The binder, an antibody Fv, covered a patch of a YolD-like family protein from Halanaerobiaceae, where a largely charged helical face met a hydrophobic loop residue and the C-terminal strand. All structures and outcomes here were computed, and none has been tested experimentally.

Target sequence, possibly a single domain: MLKDRGNKKWTGLMLTEHRKALRKIWEHRNDIDKPVLDEQQLERLDILIKEAIRDQFKVKMVYYDQRRLYELEGKVSIKGSSLYLDNKSLDKDNIIDLVLI

Starting design: VH: DVQLQESGPSLVKPSQTLSLTCSVTGDTFDVGILSWIRKFPGNRLEYMGYVKLDGDTYYNPSLKSRISITRDTSKNQYYLDLNSVTTEDTATYYCANHLLYYWGQGTLVTVSA VL: DIVLTQSPATLSVTPGNSVSLSCRASQSVEDWLHWYQQKSHESPRLLIKYATLLQSGIPSRFSGSGSGTDFTLSINSVETEDFGMYFCQQSYNRPKTFGGGTKLEIK

This is the structural model for those sequences.
């Protein structure tokens, strides 16, 4: 809405809020449902996790979080029954792809 | 899918350096660590070593300091140098990914005077 | 180095019959044992990974068994395209090592 004598301040505020709104829409334009992996893809991930932990190699992974895919990098470890990438706890079911680096 | 292709000379003289290139095309996300393997006459396979994405290497102790594996990330190319070759280095040379799931076609290198 | 001993060195078989190829490790490699086929003038082709897991695209007549030191590749009802060399490979310890191979040939 215009707040001072109109167009100058209102245009500035409206432009700022308009850009924020467009940014939100643009950011969510790529929201996706979680990819569903078949048995062979899940087996491949289990193998690569096994390899990464044993040899202490870094990994690059595609990780699903909050309707988006992210590319993460670090070392995989197991503490108790929990899987970690460096110091971050992971949900194994959210790992979509992984490569040793 | 990923494709690996070895290239380089097919004939090298004793005492020279054998130099090979592995070119990687396709989905290179699957190739973070690149390995070299060779197959001697008589069907004996030898794992030679690897190079990681960050440049770190592992070399089979059997090759001592004669081997060097390097990479050029901008070209998706990987290189094998084997110094001071002898006729015992005659073999088919392969590049492959770390797990040895994807192999190049191999290139025969003969070391002969 | 972990030594992998394959036997027999050569196995002659009539197509349609079943065969088993042996790989014995000099120390336990747990399930870090893999099987490859290599035909003349071709690159090695992965068949079985981690002792028992069939690689994608490999016919189900191939199967693997074993753990620790003794491993077997089985081919149920051998077909003519199966003739060639077979190698086991371990990734338990560095360097990775290969067996000496078994040649599967037509009888």
């Amino acid at each position: 809405m215009l707040k001072d004598r109109g167009n100058k301040k209102w245009t500035g505020l409206m432009l700022t809020e308009h850009r924020k709104a467009l940014r939100k829409i643009w950011e969510h334009r790529n929201d996706i449902d979680k990819p569903v992996l078949d048995e062979q893809q899940l087996e491949r991930l289990d193998i690569l996790i096994k390899e990464a932990i044993r040899d202490q190699f870094k990994v690059k992974m595609v990780y699903y979080d909050q309707r988006r895919l992210y590319e993460l990098e670090g070392k995989v470890s197991i503490k108790g029954s929990s899987l970690y990438l460096d110091n971050k706890s992971l949900d194994k079911d959210n790992i979509i792809d992984l490569v040793l680096i | 899918d990923v494709q690996l292709q070895e290239s380089g000379p097919s004939l090298v003289k004793p005492s020279q350096t054998l130099s090979l290139t592995c070119s990687v095309t396709g989905d290179t996300f699957d190739v973070g660590i690149l390995s070299w393997i060779r197959k001697f006459p008589g069907n004996r396979l030898e794992y030679m070593g690897y190079v990681k994405l960050d440049g770190d290497t592992y070399y089979n102790p059997s090759l001592k300091s004669r081997i060097s594996i390097t990479r050029d990330t901008s070209k998706n190319q990987y290189y094998l140098d084997l110094n001071s070759v002898t006729t015992e280095d005659t073999a088919t040379y392969y590049c492959a990914n770390h797990l040895l799931y994807y192999w190049g076609q191999g290139t025969l290198v003969t070391v002969s005077a | 180095d972990i030594v992998l001993t394959q036997s027999p060195a050569t196995l002659s078989v009539t197509p349609g019959n079943s065969v088993s190829l042996s790989c014995r490790a000099s120390q336990s490699v747990e399930d870090w044992l893999h099987w490859y086929q290599q035909k003349s003038h071709e690159s090695p082709r992965l068949l079985i990974k981690y002792a028992t897991l069939l690689q994608s695209g490999i016919p189900s007549r191939f199967s693997g068994s074993g753990s620790g030191t003794d491993f077997t590749l089985s081919i149920n009802s051998v077909e003519t395209e199966d003739f060639g060399m077979y190698f086991c490979q371990q990734s338990y310890n560095r360097p990775k090592t290969f067996g000496g191979g078994t040649k599967l040939e037509i009888k």

H: and L: mark the binder's heavy and light chains, and residues without a prefix are the target's. Numbering is sequential along each chain and follows no antibody scheme. The starting design was the first running best.

## Mutant 1

In terms of binding, H:K52E, H:Y101V and L:D31W presumably made the design far inferior to the running best. H:K52 had rested against I101, H:Y101 had grazed I47, and L:D31 had formed a salt bridge with K50. The mutant could not be placed reliably. Tryptophan cannot supply that bridge, though the three effects were not separated.

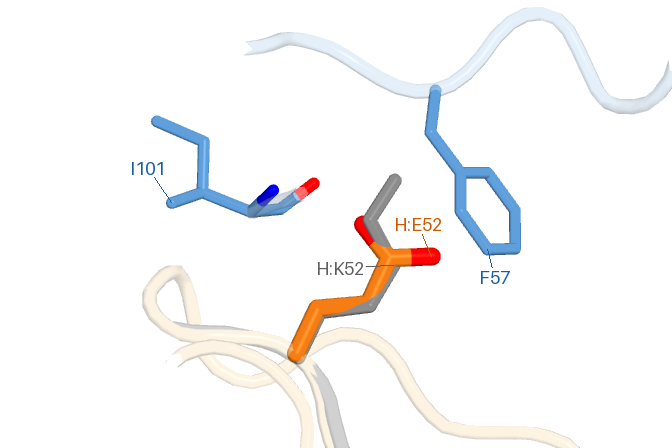
H:K52E near F57 and I101, overlaid on the earlier pose, with the old side chain gray, the new one orange and target residues blue. Dashes in these pictures mark polar contacts in a single prediction; the text follows the consensus of the predictions, so the two can differ.

## Mutant 2

When H:F29Y, L:Y50W and L:S91A were introduced, the predicted complex was much weaker, with no dependable pose. H:F29 had lain against K60, D97 and V99, and the L:S91 backbone had hydrogen-bonded to R54. L:Y50 had contacted I47 and K50 while hydrogen-bonding to E51, a combination that the bulkier tryptophan may have been unable to reproduce.

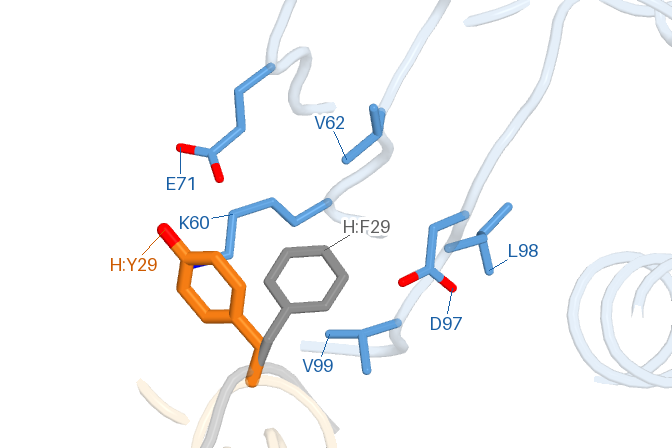
H:F29Y near K60, D97 and V99, overlaid on the earlier pose.

## Mutant 3

The mutant with H:I33M, L:Y50R and L:S91P was modelled as a compromised binder, and its placement was uncertain. H:I33 had nestled against F57, L100 and I101, where methionine offered a different shape. Arginine at L:50 would bring positive charge near K50, and proline could distort the L:91 backbone that bonded to R54.

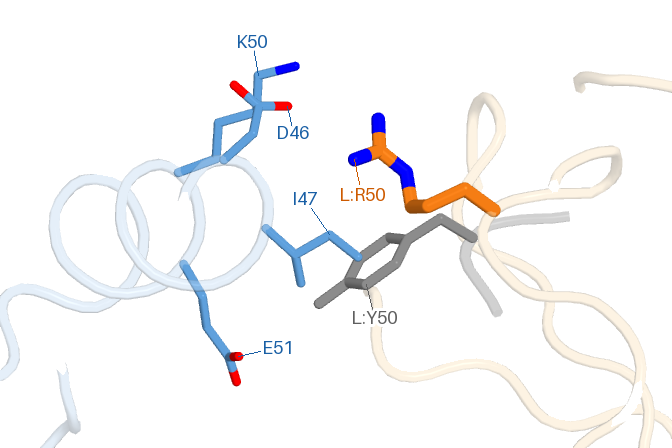
L:Y50R with D46, I47, K50 and E51.

## Mutant 4

Predicted affinity with H:I33H, L:K49Y and L:S91Y was severely compromised. L:K49, a framework residue, had paired with E43 and leaned on I47. No reliable pose emerged. Possible causes included polar histidine in the hydrophobic surroundings of H:33, the lost lysine charge, and crowding at L:91 near R54.

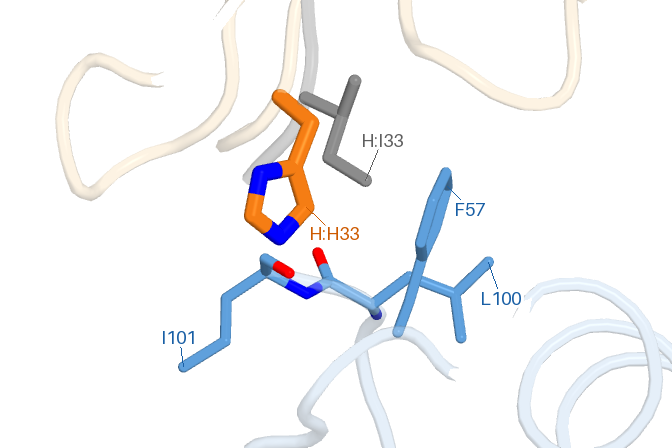
H:I33H near F57, L100 and I101, overlaid on the earlier pose.

## Mutant 5

Relative to the running best, H:L53V, L:W32Q and L:N93W gave a far poorer predicted binder, whose position was unresolved. H:L53 had contacted I101, and L:N93 had only brushed R54. L:W32 had spread across K50, E51 and R54. These long side chains offer nonpolar stems to a broad ring, so glutamine plausibly gave up useful packing.

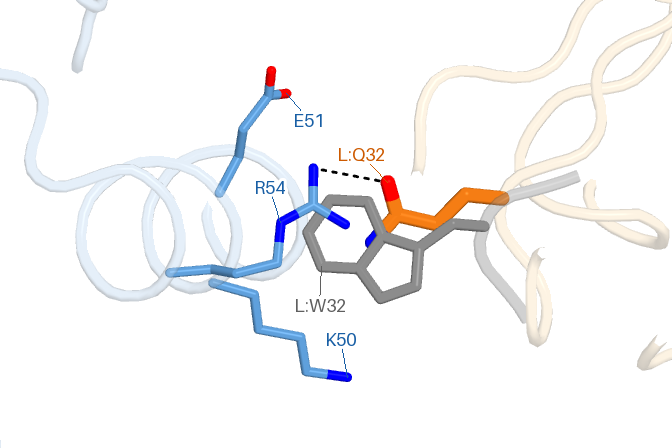
L:W32Q with K50, E51 and R54.

## Mutant 6

The prediction placed H:L53I, H:H98M and L:Y50F far below the running best, without a trustworthy pose. H:L53 had met I101, and H:H98 had sat against F57 and L100. Phenylalanine kept the L:50 ring but lacked the hydroxyl for bonding to E51. That loss, or the missing histidine ring, may have contributed.

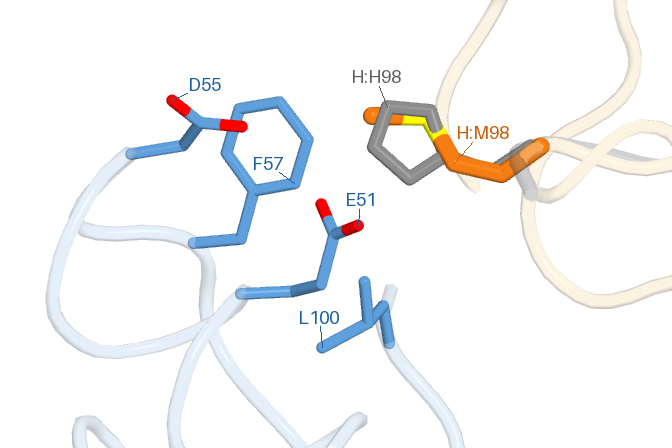
H:H98M near E51, F57 and L100, overlaid on the earlier pose.

## Mutant 7

For binding, H:Y50F, L:K49N and L:S56A presumably left the design on par with the running best. H:F50 contacted F57 as the tyrosine had. The L:49 salt bridge to E43 and the L:56 hydrogen bond to Q40 disappeared. The pose shifted, bringing H:K52 against F57 and separating H:D30 from R44. These polar links therefore appeared dispensable, but the changes were not kept.

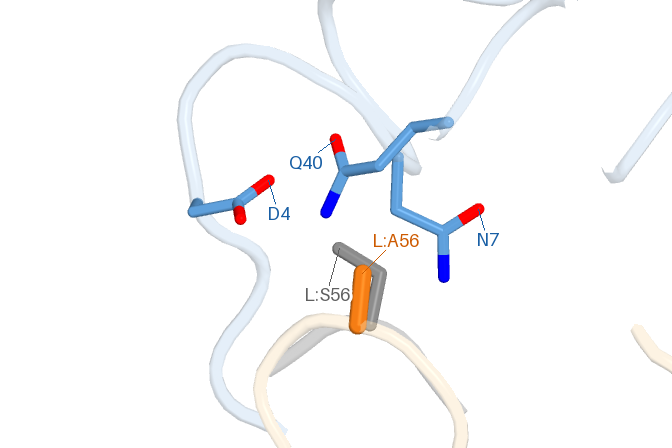
L:S56A near D4, N7 and Q40, with the old binder overlaid on the new pose.

## Mutant 8

With H:F29K, H:K52E and L:R94K introduced, the complex was predicted to be tighter. H:K29 only skimmed D97 and V99, where phenylalanine had packed. Position H:52 traded I101 for F57, and L:94 gained a faint contact with D55. Elsewhere, H:L53 formed a backbone-to-backbone hydrogen bond with I101, and L:Y92 settled against R54.

These indirect gains may explain the result, though no single change could be credited. H:K52E had also been in mutant 1, so it evidently did not cause that loss alone. All three changes entered the running best.

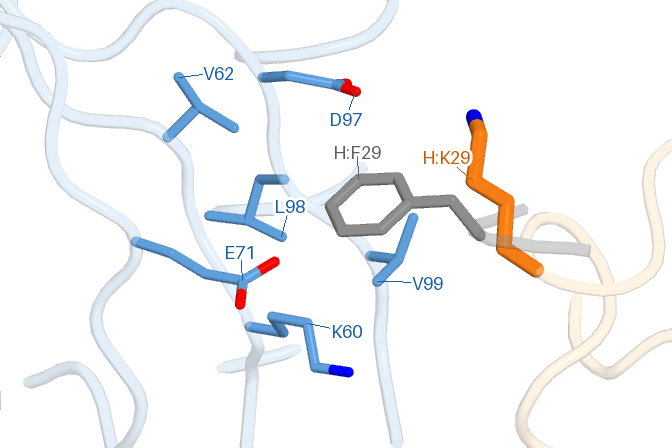
H:F29K with K60, D97 and V99.

## Mutant 9

The mutant carrying H:Y50V, L:W32E and L:Y50F behaved in the model as a badly compromised binder, with no credible placement. It gave up the H:50 ring against F57, the L:32 ring across the helix, and the L:50 hydroxyl. The new glutamate might also have been repelled by E51. The running best stayed unchanged.

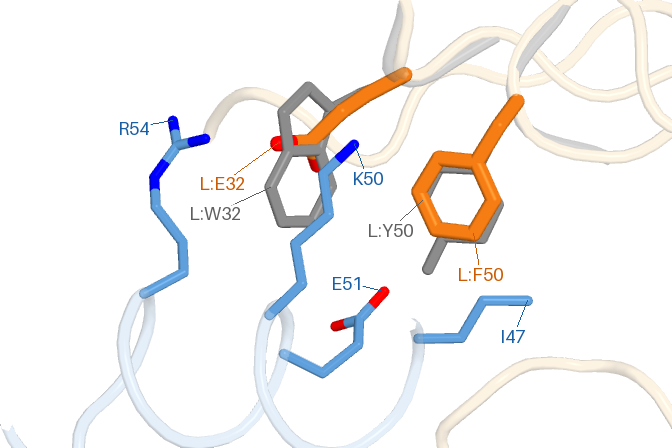
L:W32E and L:Y50F near I47, K50, E51 and R54, overlaid on the earlier pose.

## Mutant 10

With L:Q55N, expected affinity was essentially unaltered. Neither amide made lasting contact with the target, so shortening the side chain probably mattered little. The glutamine was retained.

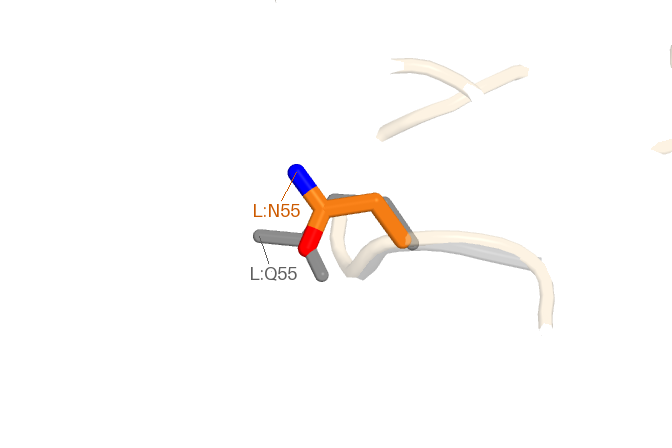
L:Q55N, with no target residue close enough to draw.

## Mutant 11

Relative to the running best, H:E52S gave an equivalent predicted binder. Glutamate had lain against F57, whereas serine only grazed I101, and H:I33 lost its own packing with I101. Negative charge at H:52 thus seemed unnecessary, although H:E52 stayed in the design.

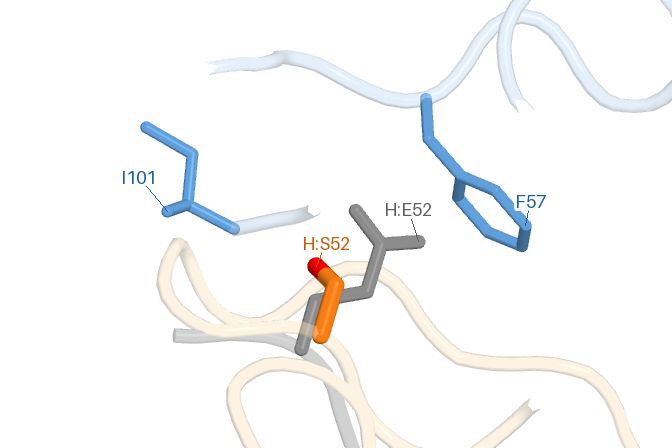
H:E52S with F57 and I101.

## Mutant 12

The calculation put H:G32V far below the running best. Glycine had made only glancing contact with L100, and the mutant had no reliable pose. Valine branches close to the backbone and cannot hydrogen-bond through its side chain, so it may have strained the loop or fitted poorly beside the target's strand.

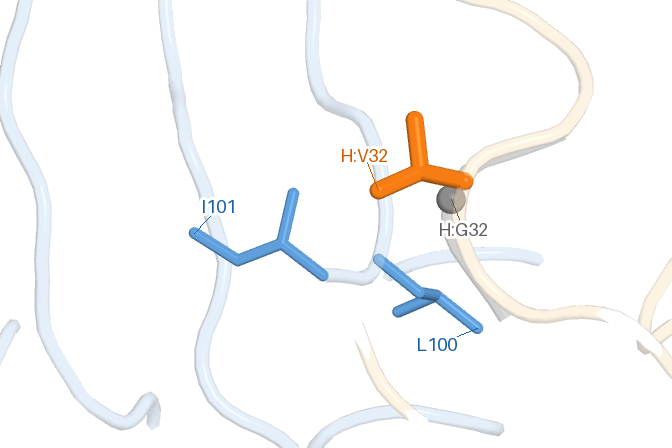
H:G32V near L100 and I101, overlaid on the earlier pose.

## Mutant 13

In binding terms, H:I33V, L:Y50F and L:L53F presumably made the design greatly inferior to the running best. Its position was again uncertain. Valine shortened the side chain that reached F57, L100 and I101, and L:L53 had scarcely met E43. As in every mutant that replaced L:Y50, other changes prevented assigning the loss to that position.

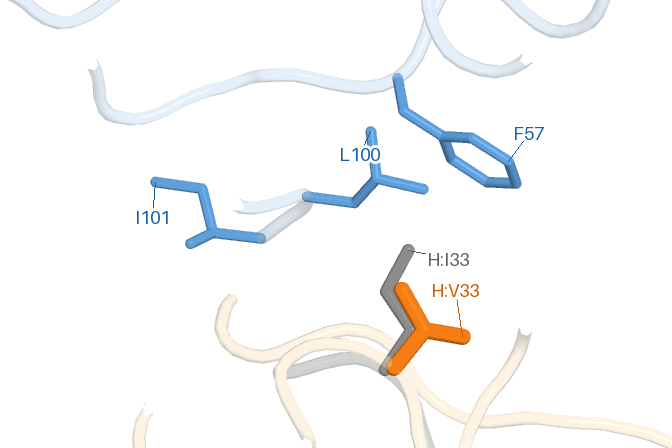
H:I33V near F57, L100 and I101, overlaid on the earlier pose.

## Mutant 14

When H:Y50W, H:L53A and L:S91N were introduced, the modelled complex was tighter. H:W50 kept an aromatic ring against F57. H:A53 still touched I101 but lost the backbone hydrogen bond. L:S91 by then only brushed E51, whereas L:N91 hydrogen-bonded to it, and H:L99 gained contact with I47. The larger ring and new polar bond were both plausible contributors. All three changes were carried forward.

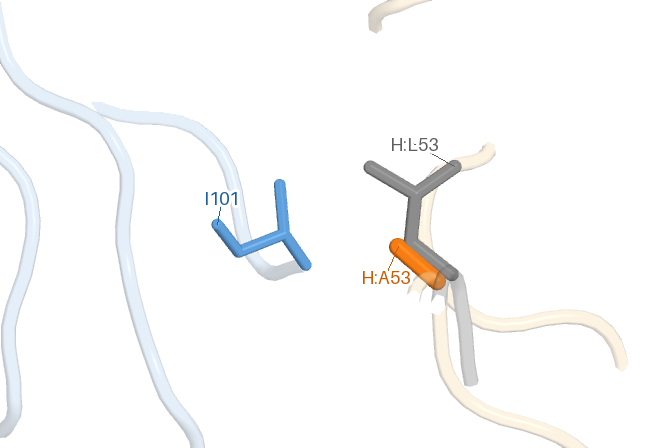
H:L53A with I101.

## Mutant 15

Mutant H:G32N was predicted to behave as an improved binder and was kept. Where glycine had just grazed L100, asparagine hydrogen-bonded to the L100 backbone and lay against I101. The position therefore had room for a side chain. Unlike valine, tried on an earlier background, asparagine offers an amide and tolerates many backbone shapes favored by glycine, which may explain the difference.

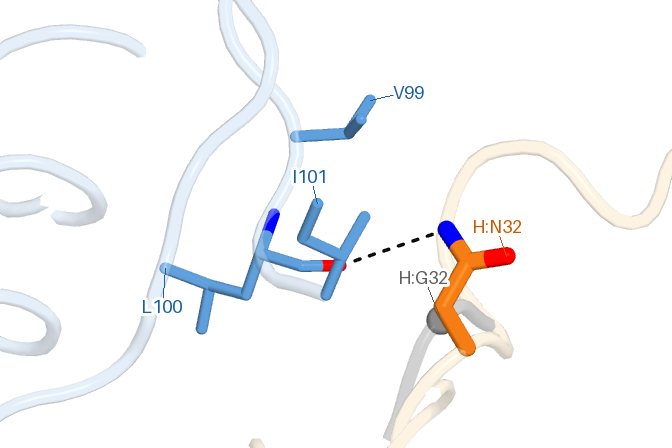
H:G32N with V99, L100 and I101.

## What the predictions favor

Mutant 15 was the best design overall, with a confidently modelled interface and predicted binding far better than at the start. It carried H:F29K, H:G32N, H:Y50W, H:K52E, H:L53A, L:S91N and L:R94K.

Final design: VH: DVQLQESGPSLVKPSQTLSLTCSVTGDTKDVNILSWIRKFPGNRLEYMGWVEADGDTYYNPSLKSRISITRDTSKNQYYLDLNSVTTEDTATYYCANHLLYYWGQGTLVTVSA VL: DIVLTQSPATLSVTPGNSVSLSCRASQSVEDWLHWYQQKSHESPRLLIKYATLLQSGIPSRFSGSGSGTDFTLSINSVETEDFGMYFCQQNYNKPKTFGGGTKLEIK

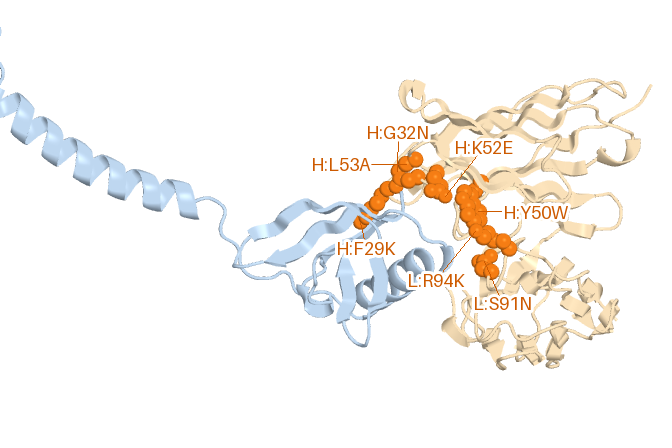
The final complex, target pale blue and binder pale orange, with side chains that differ from the start as orange spheres.

Some contacts moved along the way. In the final model, H:K29 formed a salt bridge with D97, although it also lay near the like-charged R44. H:A53 regained the backbone bond with I101. H:H98 hydrogen-bonded to E51, while the L:N91 bond was no longer evident.

Around F57, L100 and I101, the predictions favored isoleucine at H:33, an aromatic ring at H:50 and histidine at H:98. The clearest single gain came from asparagine at H:32, which reached the target's backbone.

On the helix spanning I47, K50, E51 and R54, they favored tryptophan at L:32 and tyrosine at L:50, combining broad packing with a hydrogen bond to E51, and possibly aspartate at L:31 opposite K50. Positions H:52 and L:55 were tolerant, and the links to E43 and Q40 appeared optional.

The predictions argued most directly against valine at H:32. They also discouraged replacing H:I33, L:W32 or L:Y50, though that evidence came only from combined changes.